# Fitting an antibody to Streptomyces immunity protein 50

The site on immunity protein 50 from Streptomyces poses a mixed chemical problem. Acidic side chains and backbone groups, which need polar partners, lie among aromatic and aliphatic residues that resist water. The binder, an antibody Fv, must accommodate both. All structures and outcomes here come from computation, and none has been measured.

Target sequence: MQIKCETWVPSHETRMLDLADIPLVYRDAKESASPTFTWNDLGDEVLIVVVGDDYSTVTLMREDTFYNLAISDSVDMREIQVSGDIAMWPEGQVLPRELGLEVLLRVPDVESLVREYRWEEQ

Starting Fv: VH: EVQLVESGGGLVQPGGSLRLSCAASGFTISMGSMHWVRQAPGKGLEWVASIKAASGYTSYADSVKGRFTISADTSKNTAYLQMNSLRAEDTAVYYCARGNGRGPPSYLIFTYWGQGTLVTVSS VL: DIQMTQSPSSLSASVGDRVTITCRASQSIGGFLAWYQQKPGKAPKLLIYSVKKLQSGVPSRFSGSRSGTDFTLTISSLQPEDFATYYCQQGDLSTGIFTFGQGTKVEIK

Modelled complex:
């Protein structure tokens, strides 16, 4: 099973990583490169993790619906980097950096992710 | 209110060049992606090019690679399409388009559209 | 290279009919599929994104669904204002490459 790691700055680069490699690559990732980790990007269930220097975001697609992992109800908006873009993101869905890694390491067990975490439809 | 206004279309001979502009208001183009989509007379929609203004990442349809260049000037809040080596098949209405500025899937869709500018390539 | 094959290329229907338009992807594209409506002389208008989510202001008679690589736009009760051409569109998350279907022209009898 492999996870796609993309960086977008200074140029778009793609690596396919085995699960064992993920903790090191994730923890070394720099917001300045706009790193994104994607599991199963063309499948029926997709997990997308965006990594900043002190934050992460997690998006899950299943049954053709996109959900963001939420840790609060705050709808105040915050600017973050997403795949080489700047995007506005609800603060309640901007996560601690290490939470993104914890969730990413749980693939392909989507059922436990759905059960354990709070998900807000996009 | 988000608005996109294209300009710069016109009549040009084959082999010629033309630059299209897309002036944006109601949002900052450094947030999200800008796109060009064209439609030849009586034909369907064809995506042409995209730019992620923050990173400078660009992508192009195979039909225009090497001939067209998309760019952005964030100080003018304007995207551009430089079209070189124009061919008759480039004749189309060119639309500027944008997503809603959030992450996937929102930047993979065209939420806002301009009204288009006509480019005619004819001798 | 992802191709989006749309069918039928045109259809005629009466007010009140259920209309179904199909878009088939040449390979798996996940949930990155949108539908647009375009009336003559106008820019396209986003109807549905993420396979089935209605854009704000779009009437509930429009719906989207998916079976594998086959995507369907349904108009449950066709109205006179639904005369238009409809396009599906996919976007590739990694490459930033986008592909439209060829379009389906819907004519009201």
């Amino acid at each position: 099973m492999q996870i796609k790691c993309e960086t977008w700055v200074p140029s778009h680069e793609t690596r396919m990583l085995d699960l064992a490699d993920i903790p090191l690559v994730y923890r070394d990732a720099k917001e300045s490169a706009s790193p994104t980790f994607t599991w199963n990007d063309l499948g029926d269930e997709v997990l997308i993790v965006v990594v900043g220097d002190d934050y992460s975001t997690v998006t899950l697609m299943r049954e053709d619906t996109f959900y963001n992992l939420a840790i609060s109800d705050s709808v105040d908006m915050r600017e973050i980097q997403v795949s080489g873009d700047i995007a506005m993101w609800p603060e309640g869905q901007v996560l601690p950096r290490e939470l993104g890694l914890e969730v990413l390491l749980r693939v392909p067990d989507v059922e436990s992710l759905v059960r354990e975490y709070r998900w807000e439809e996009q | 209110e988000v608005q996109l206004v294209e300009s710069g279309g016109g009549l040009v001979q084959p082999g010629g060049s033309l630059r299209l502009s897309c002036a944006a208001s109601g949002f900052t183009i450094s947030m999200g992606s800008m796109h060009w989509v064209r439609q030849a007379p009586g034909k369907g929609l064809e995506w042409v090019a995209s730019i992620k203004a923050a990173s400078g990442y660009t992508s192009y349809a195979d039909s225009v690679k090497g001939r067209f260049t998309i760019s952005a000037d964030t100080s003018k809040n304007t995207a551009y399409l430089q079209m070189n080596s124009l061919r008759a098949e480039d004749t189309a209405v060119y639309y500027c388009a944008r997503g809603n500025g959030r992450g996937p899937p929102s930047y993979l869709i065209f939420t806002y559209w301009g009204q288009g500018t006509l480019v005619t390539v004819s001798s | 290279d992802i191709q989006m094959t749309q069918s039928p290329s045109s259809l005629s229907a009466s007010v009140g009919d259920r209309v179904t338009i199909t878009c088939r992807a040449s390979q798996s594209i996940g949930g990155f599929l949108a539908w647009y409506q375009q009336k003559p002389g106008k820019a396209p208008k986003l109807l549905i994104y993420s396979v089935k989510k209605l854009q704000s202001g779009v009437p509930s008679r429009f719906s989207g669904s998916r079976s594998g690589t086959d995507f369907t736009l349904t108009i449950s009760s066709l109205q006179p204002e639904d005369f238009a051409t409809y396009y599906c569109q996919q976007g590739d998350l990694s490459t930033g490459i986008f592909t439209f279907g060829q379009g389906t022209k819907v004519e009201i009898k």

Binder residues carry the prefix VH or VL, and unprefixed residues belong to the target. Numbering is sequential along each chain. Each candidate is made from the running best, initially the starting Fv.

## 1. VH Y57K + VH G101D

Predicted binding deteriorates sharply relative to the running best. VH Y57, in CDR-H2, originally rests against W8 and H12, while VH G101, in CDR-H3, only grazes A87 and M88. Both become charged, but the candidate has no reliable modelled pose, so contacts cannot explain the loss.

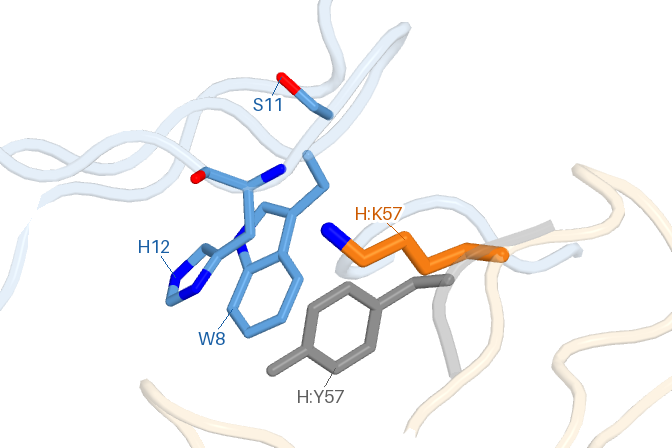
VH Y57K near W8, S11 and H12, with the old side chain gray, the new one orange and the target's residues blue. Throughout, dashed lines are the polar contacts of just the one model drawn; the text follows the consensus of the predictions, so the two can differ.

## 2. VH P104F

The modelled interaction gains strength over the running best. Proline at this CDR-H3 position touches only I48. Phenylalanine reaches I48, T59, F66, V82 and W89, and its backbone hydrogen-bonds to Q122. VH Y107 also gains contact with A87. The ring probably helps by covering a largely hydrophobic patch that proline cannot span. This candidate becomes the running best.

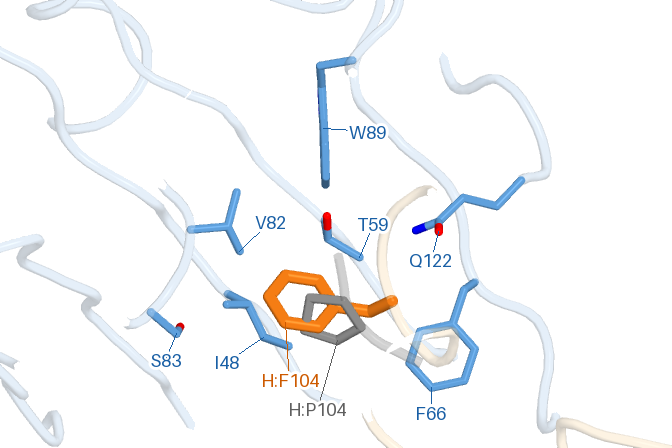
VH P104F among I48, T59, F66, V82 and W89.

## 3. VH A54S

With this substitution, interaction with the target is expected to be essentially unaffected. Both residues lie against D85 and I86 from CDR-H2, and the added hydroxyl finds no hydrogen-bond partner on the target in this pose. Alanine stays.

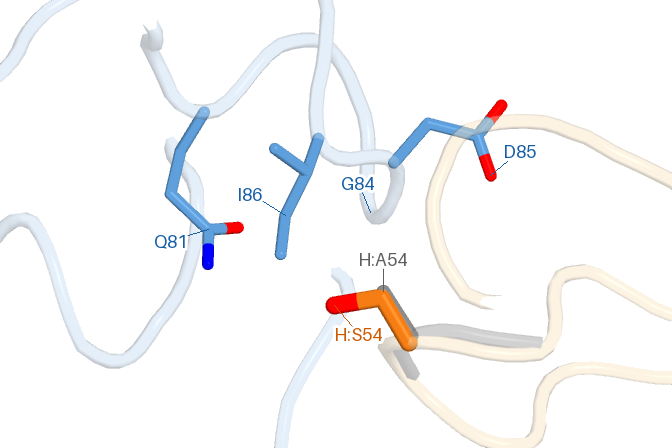
VH A54S beside Q81, D85 and I86.

## 4. VH M31W + VH K52T + VH G101Y + VL F32V

Computed binding is far down against the running best. VH W31 adds E79 to the methionine's contacts with I86 and M88, and VH Y101 meets M88. However, VH K52 in CDR-H2 had a salt bridge to D85, a hydrogen bond to the S83 backbone and contact with W8 and G84, whereas threonine merely touches D85. VH S33 loses its bond to D85, and VL V32 scarcely reaches F66, which the phenylalanine lay against. These losses plausibly outweigh the additions, though no single substitution can be blamed.

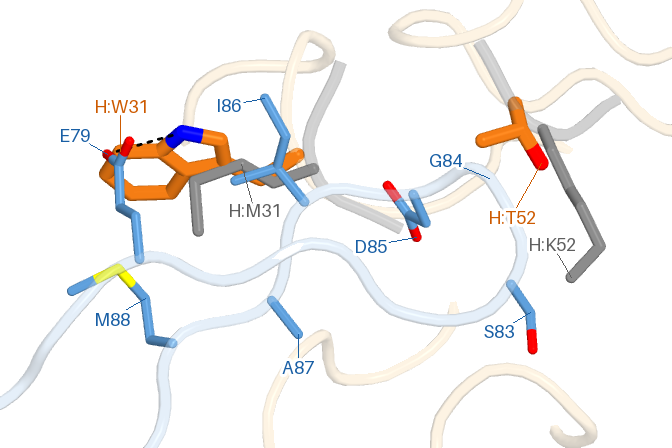
VH M31W and VH K52T near E79, S83, D85, I86 and M88.

## 5. VH K52R + VH S55W + VH G101D + VH F104H

The binder shows a large predicted loss in affinity. VH R52 preserves the charge and the bond to S83, but not the D85 salt bridge, and VH S33 again loses D85. VH W55 reaches V9 and Q81 but gives up serine's backbone-to-backbone bond with G84, while VH D101 gains such a bond with M88. The more polar VH H104 no longer touches T59 or F66. Disruption around D85 and poorer hydrophobic coverage may both contribute.

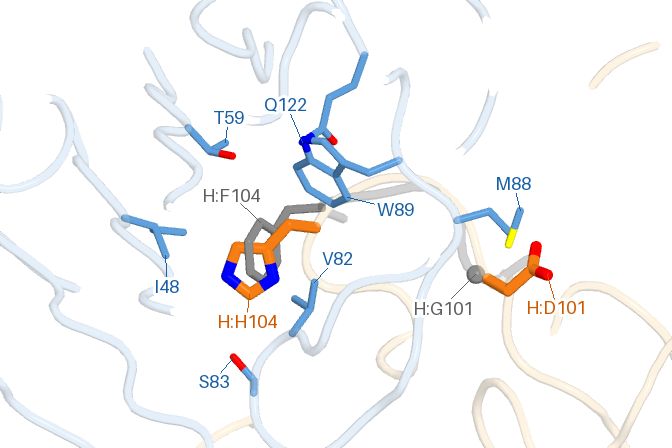
VH F104H and VH G101D with I48, T59, V82, M88 and W89.

## 6. VH G32A + VH K52S + VH P105A + VL S28G

Predicted binding deteriorates greatly. In the running best, VH G32 bonds backbone to backbone with I86, VH K52 pairs with D85, VH P105 lies against F66, and VL S28 bonds to the L42 backbone. The candidate cannot be placed with confidence, so the fate of these contacts is unknown.

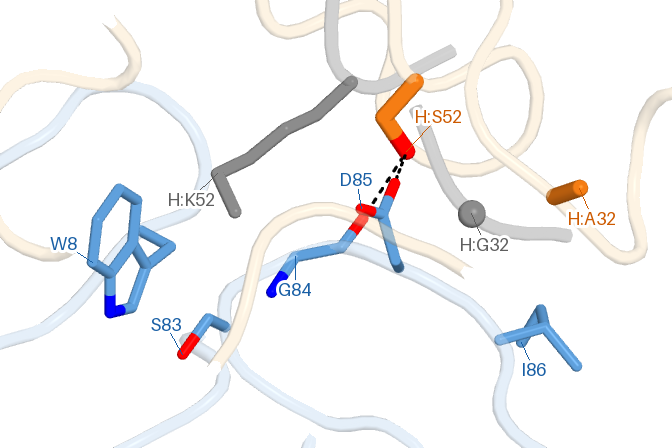
VH K52S and VH G32A near W8, S83, D85 and I86.

## 7. VL K53Y

The modelled interaction loses much of its strength. In CDR-L2, lysine forms a salt bridge with E121 and a hydrogen bond to the Q122 backbone. Tyrosine instead touches T65 and hydrogen-bonds to E121 and the F66 backbone. These new contacts apparently cannot replace a flexible, positive side chain at the target's acidic C-terminal end.

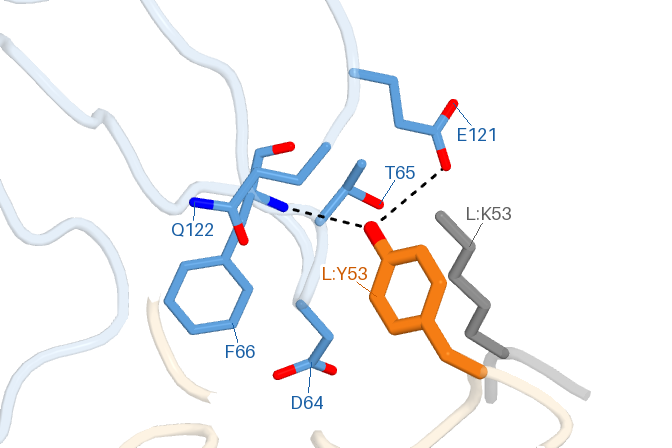
VL K53Y beside T65, F66, E121 and Q122.

## 8. VH S33R

Interaction with the target is expected to be strongly disfavoured. In CDR-H1, serine's hydrogen bond to D85 becomes a salt bridge, so the contacts alone do not explain the result. Arginine may be too bulky here, or crowd the VH K52 side chain already serving D85.

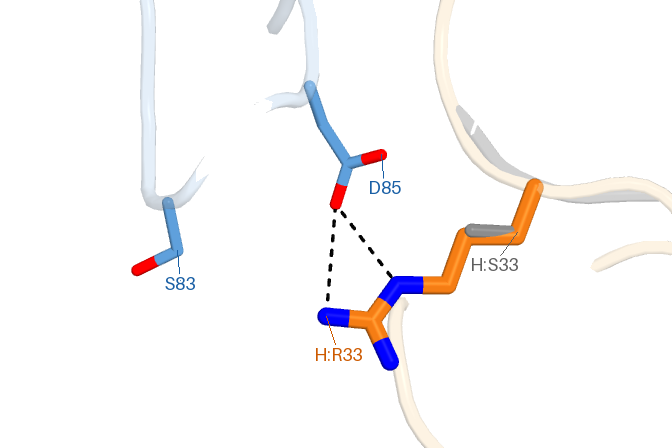
VH S33R beside S83 and D85.

## 9. VH I29Y + VH N100D

Computed binding is far up against the running best. VH I29, in CDR-H1, has no lasting target contact, whereas tyrosine lies against M88. VH position 100 makes no steady contact before or after. VH M31 leaves I86 and M88, and VH P105 leaves F66, but VH S30 gains backbone and side-chain hydrogen bonds to E79, and the VH S33 backbone bonds to D85.

A better-seated CDR-H1 may explain the gain, although the two substitutions cannot be separated. Both are carried forward.

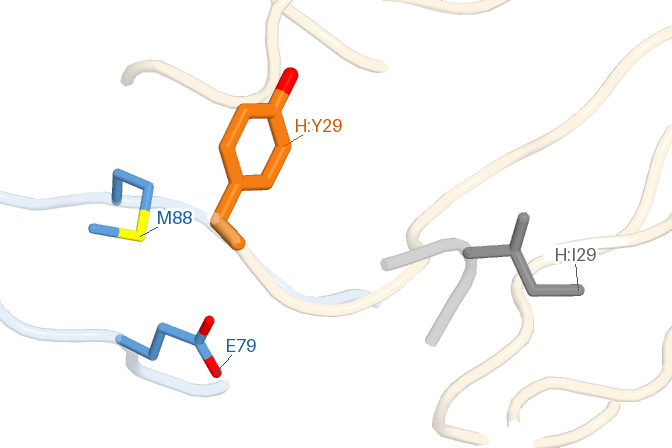
VH I29Y near E79 and M88, with the old binder laid onto the new pose.

## 10. VH A54S + VH R102L + VH Y107A + VH I109A

The binder shows a predicted gain in affinity. VH S54 now hydrogen-bonds to Q81 while still touching D85 and I86. In CDR-H3, VH L102 settles against M88, a suitably nonpolar partner that arginine only brushed. VH A107 gives up marginal contact with V82 and D85, and VH position 109 remains without steady contact. VH P105 meets F66 and Q122, although VH F104 loses its bond to Q122.

Since VH A54S alone was neutral earlier, any benefit from it probably depends on its surroundings. All four substitutions enter the running best.

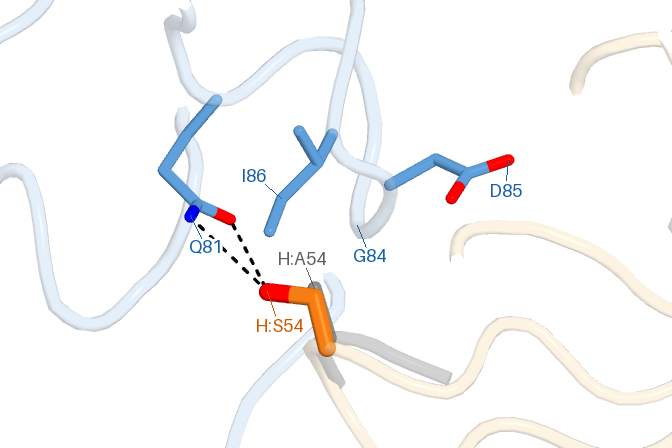
VH A54S with Q81, G84, D85 and I86.

## 11. VH S30N + VL S94P

Predicted binding deteriorates steeply. VH N30 keeps a side-chain bond to E79 but loses the backbone one. In CDR-L3, VL S94 hydrogen-bonds to K4 and E6, whereas proline, lacking both hydroxyl and amide hydrogen, only touches E6. VH Y57 also leaves W8, and VH L102 leaves M88. Weakened polar attachment on both chains is a possible cause.

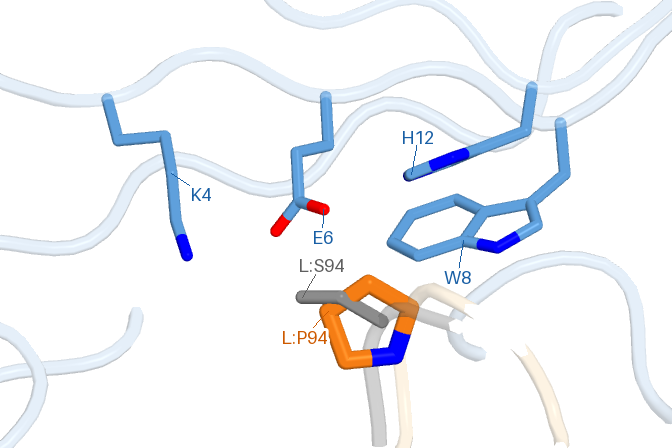
VL S94P near K4, E6, W8 and H12.

## 12. VH G101W + VH L102K + VH P105T + VL L93T

The modelled interaction loses strength against the running best. VH W101 keeps the backbone bond that glycine now makes with M88 and adds contact with I86, A87 and M88. VH T105 retains F66 and hydrogen-bonds to Q122. However, VH K102 hardly reaches M88, VL T93 loses leucine's contact with S83, and VH F104 exchanges F66 for V50. The lost nonpolar contacts may outweigh the additions.

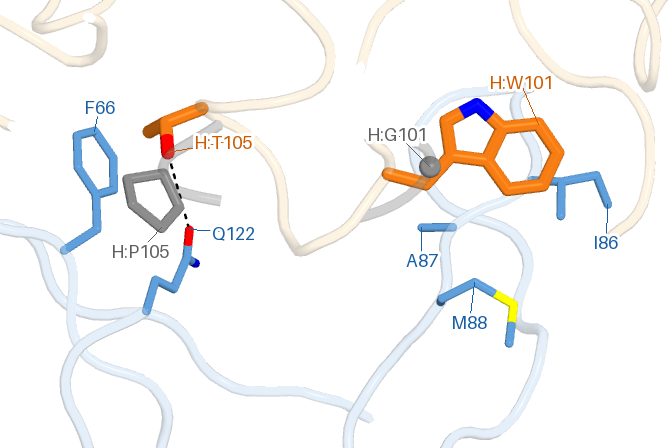
VH G101W and VH P105T with F66, I86, A87, M88 and Q122.

## 13. VH G32E + VH Y57A + VH F104L + VL S94G

Interaction with the target is expected to be about unchanged. VH E32 puts negative charge near D85, which glycine only grazed, and VH A57 largely abandons W8 and H12. VH L104 keeps I48, T59 and F66 but misses V82 and W89. VL G94 trades the bonds to K4 and E6 for backbone bonds to W8 and H12. These may compensate, but the contacts do not fully explain such tolerance. The running best stands.

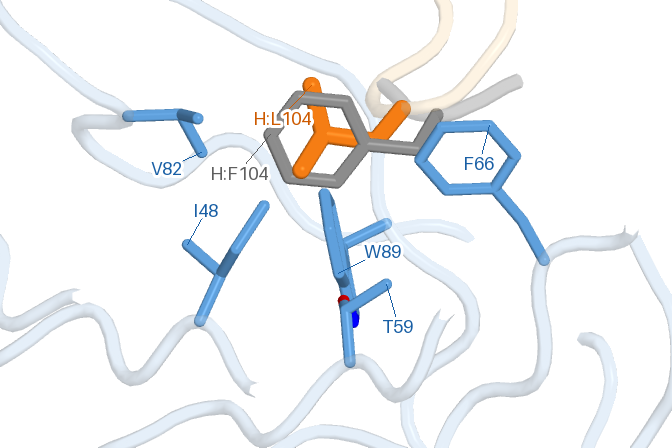
VH F104L among I48, T59, F66, V82 and W89.

## 14. VH S33G + VH G101L + VH L102F + VH A107F

Computed binding is roughly flat. VH G33 loses the hydroxyl bond to D85 but keeps the backbone bond, and VH L101 keeps its backbone bond to M88. VH F102 adds M77 to its M88 contact, and VH F107 reaches V82, A87 and W89, where alanine had no steady partner. Added hydrophobic contact may offset the lost hydrogen bond. Nothing is carried forward.

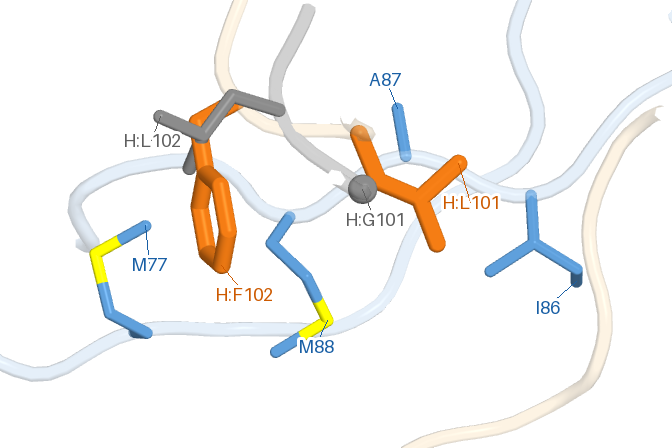
VH G101L and VH L102F near M77, I86, A87 and M88.

## 15. VH Y57Q + VL G30F

The binder shows approximate parity in predicted affinity. VH Q57 keeps W8 but loses H12. In CDR-L1, VL G30 only skims L42, whereas phenylalanine reaches the hydrophobic V46, I48, M61 and F66. Meanwhile VH S30 loses its backbone bond to E79, VH L102 leaves M88, and VL S94 loses K4. Gains and losses may cancel, and the running best is retained.

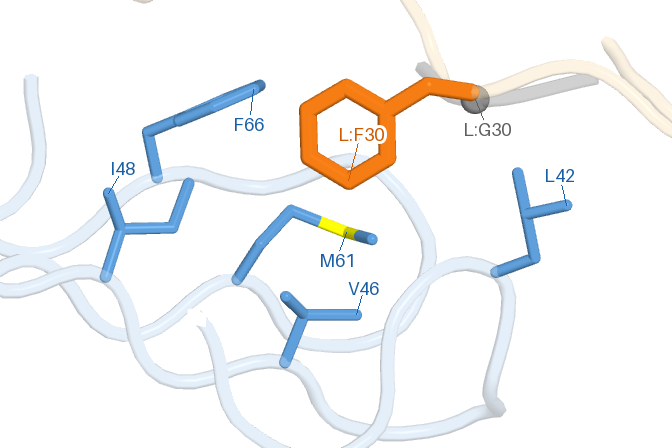
VL G30F with L42, V46, I48, M61 and F66.

## The resulting design

Candidate 10 is the overall best, with a confidently modelled interface and far better predicted binding than the start. It carries VH I29Y + A54S + N100D + R102L + P104F + Y107A + I109A, with VL unchanged.

Final Fv: VH: EVQLVESGGGLVQPGGSLRLSCAASGFTYSMGSMHWVRQAPGKGLEWVASIKASSGYTSYADSVKGRFTISADTSKNTAYLQMNSLRAEDTAVYYCARGDGLGFPSALAFTYWGQGTLVTVSS VL: DIQMTQSPSSLSASVGDRVTITCRASQSIGGFLAWYQQKPGKAPKLLIYSVKKLQSGVPSRFSGSRSGTDFTLTISSLQPEDFATYYCQQGDLSTGIFTFGQGTKVEIK

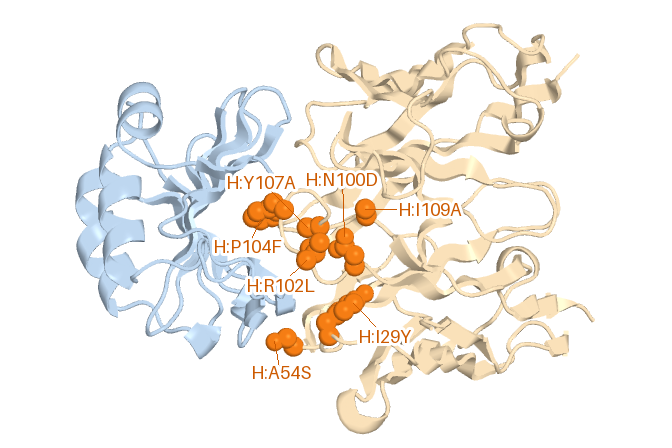
The whole final complex, with the target pale blue, the binder pale orange and side chains that differ from the start as orange spheres.

## What this target asks of a binder

The predictions favour a large hydrophobic side chain at VH 104, facing I48, T59, F66, V82 and W89. Phenylalanine here is the only gain traced to a single substitution, though leucine is tolerated in combination. Around M88, they favour tyrosine at VH 29 and a nonpolar residue at VH 102, each introduced alongside other substitutions.

From E79 to I86, the preferred design uses small hydrogen-bonding residues, namely serines at VH 30, 33, 54 and 55, together with VH K52. Every candidate replacing that lysine fares much worse, though none isolates it. On the light chain, the predictions favour keeping VL K53 near E121 and Q122. VH Y57 and VL S94 appear more negotiable.

The clearest things to avoid are arginine at VH 33 and tyrosine at VL 53. More generally, an added salt bridge or aromatic contact does not ensure better predicted binding, especially when existing hydrogen bonds are lost with it.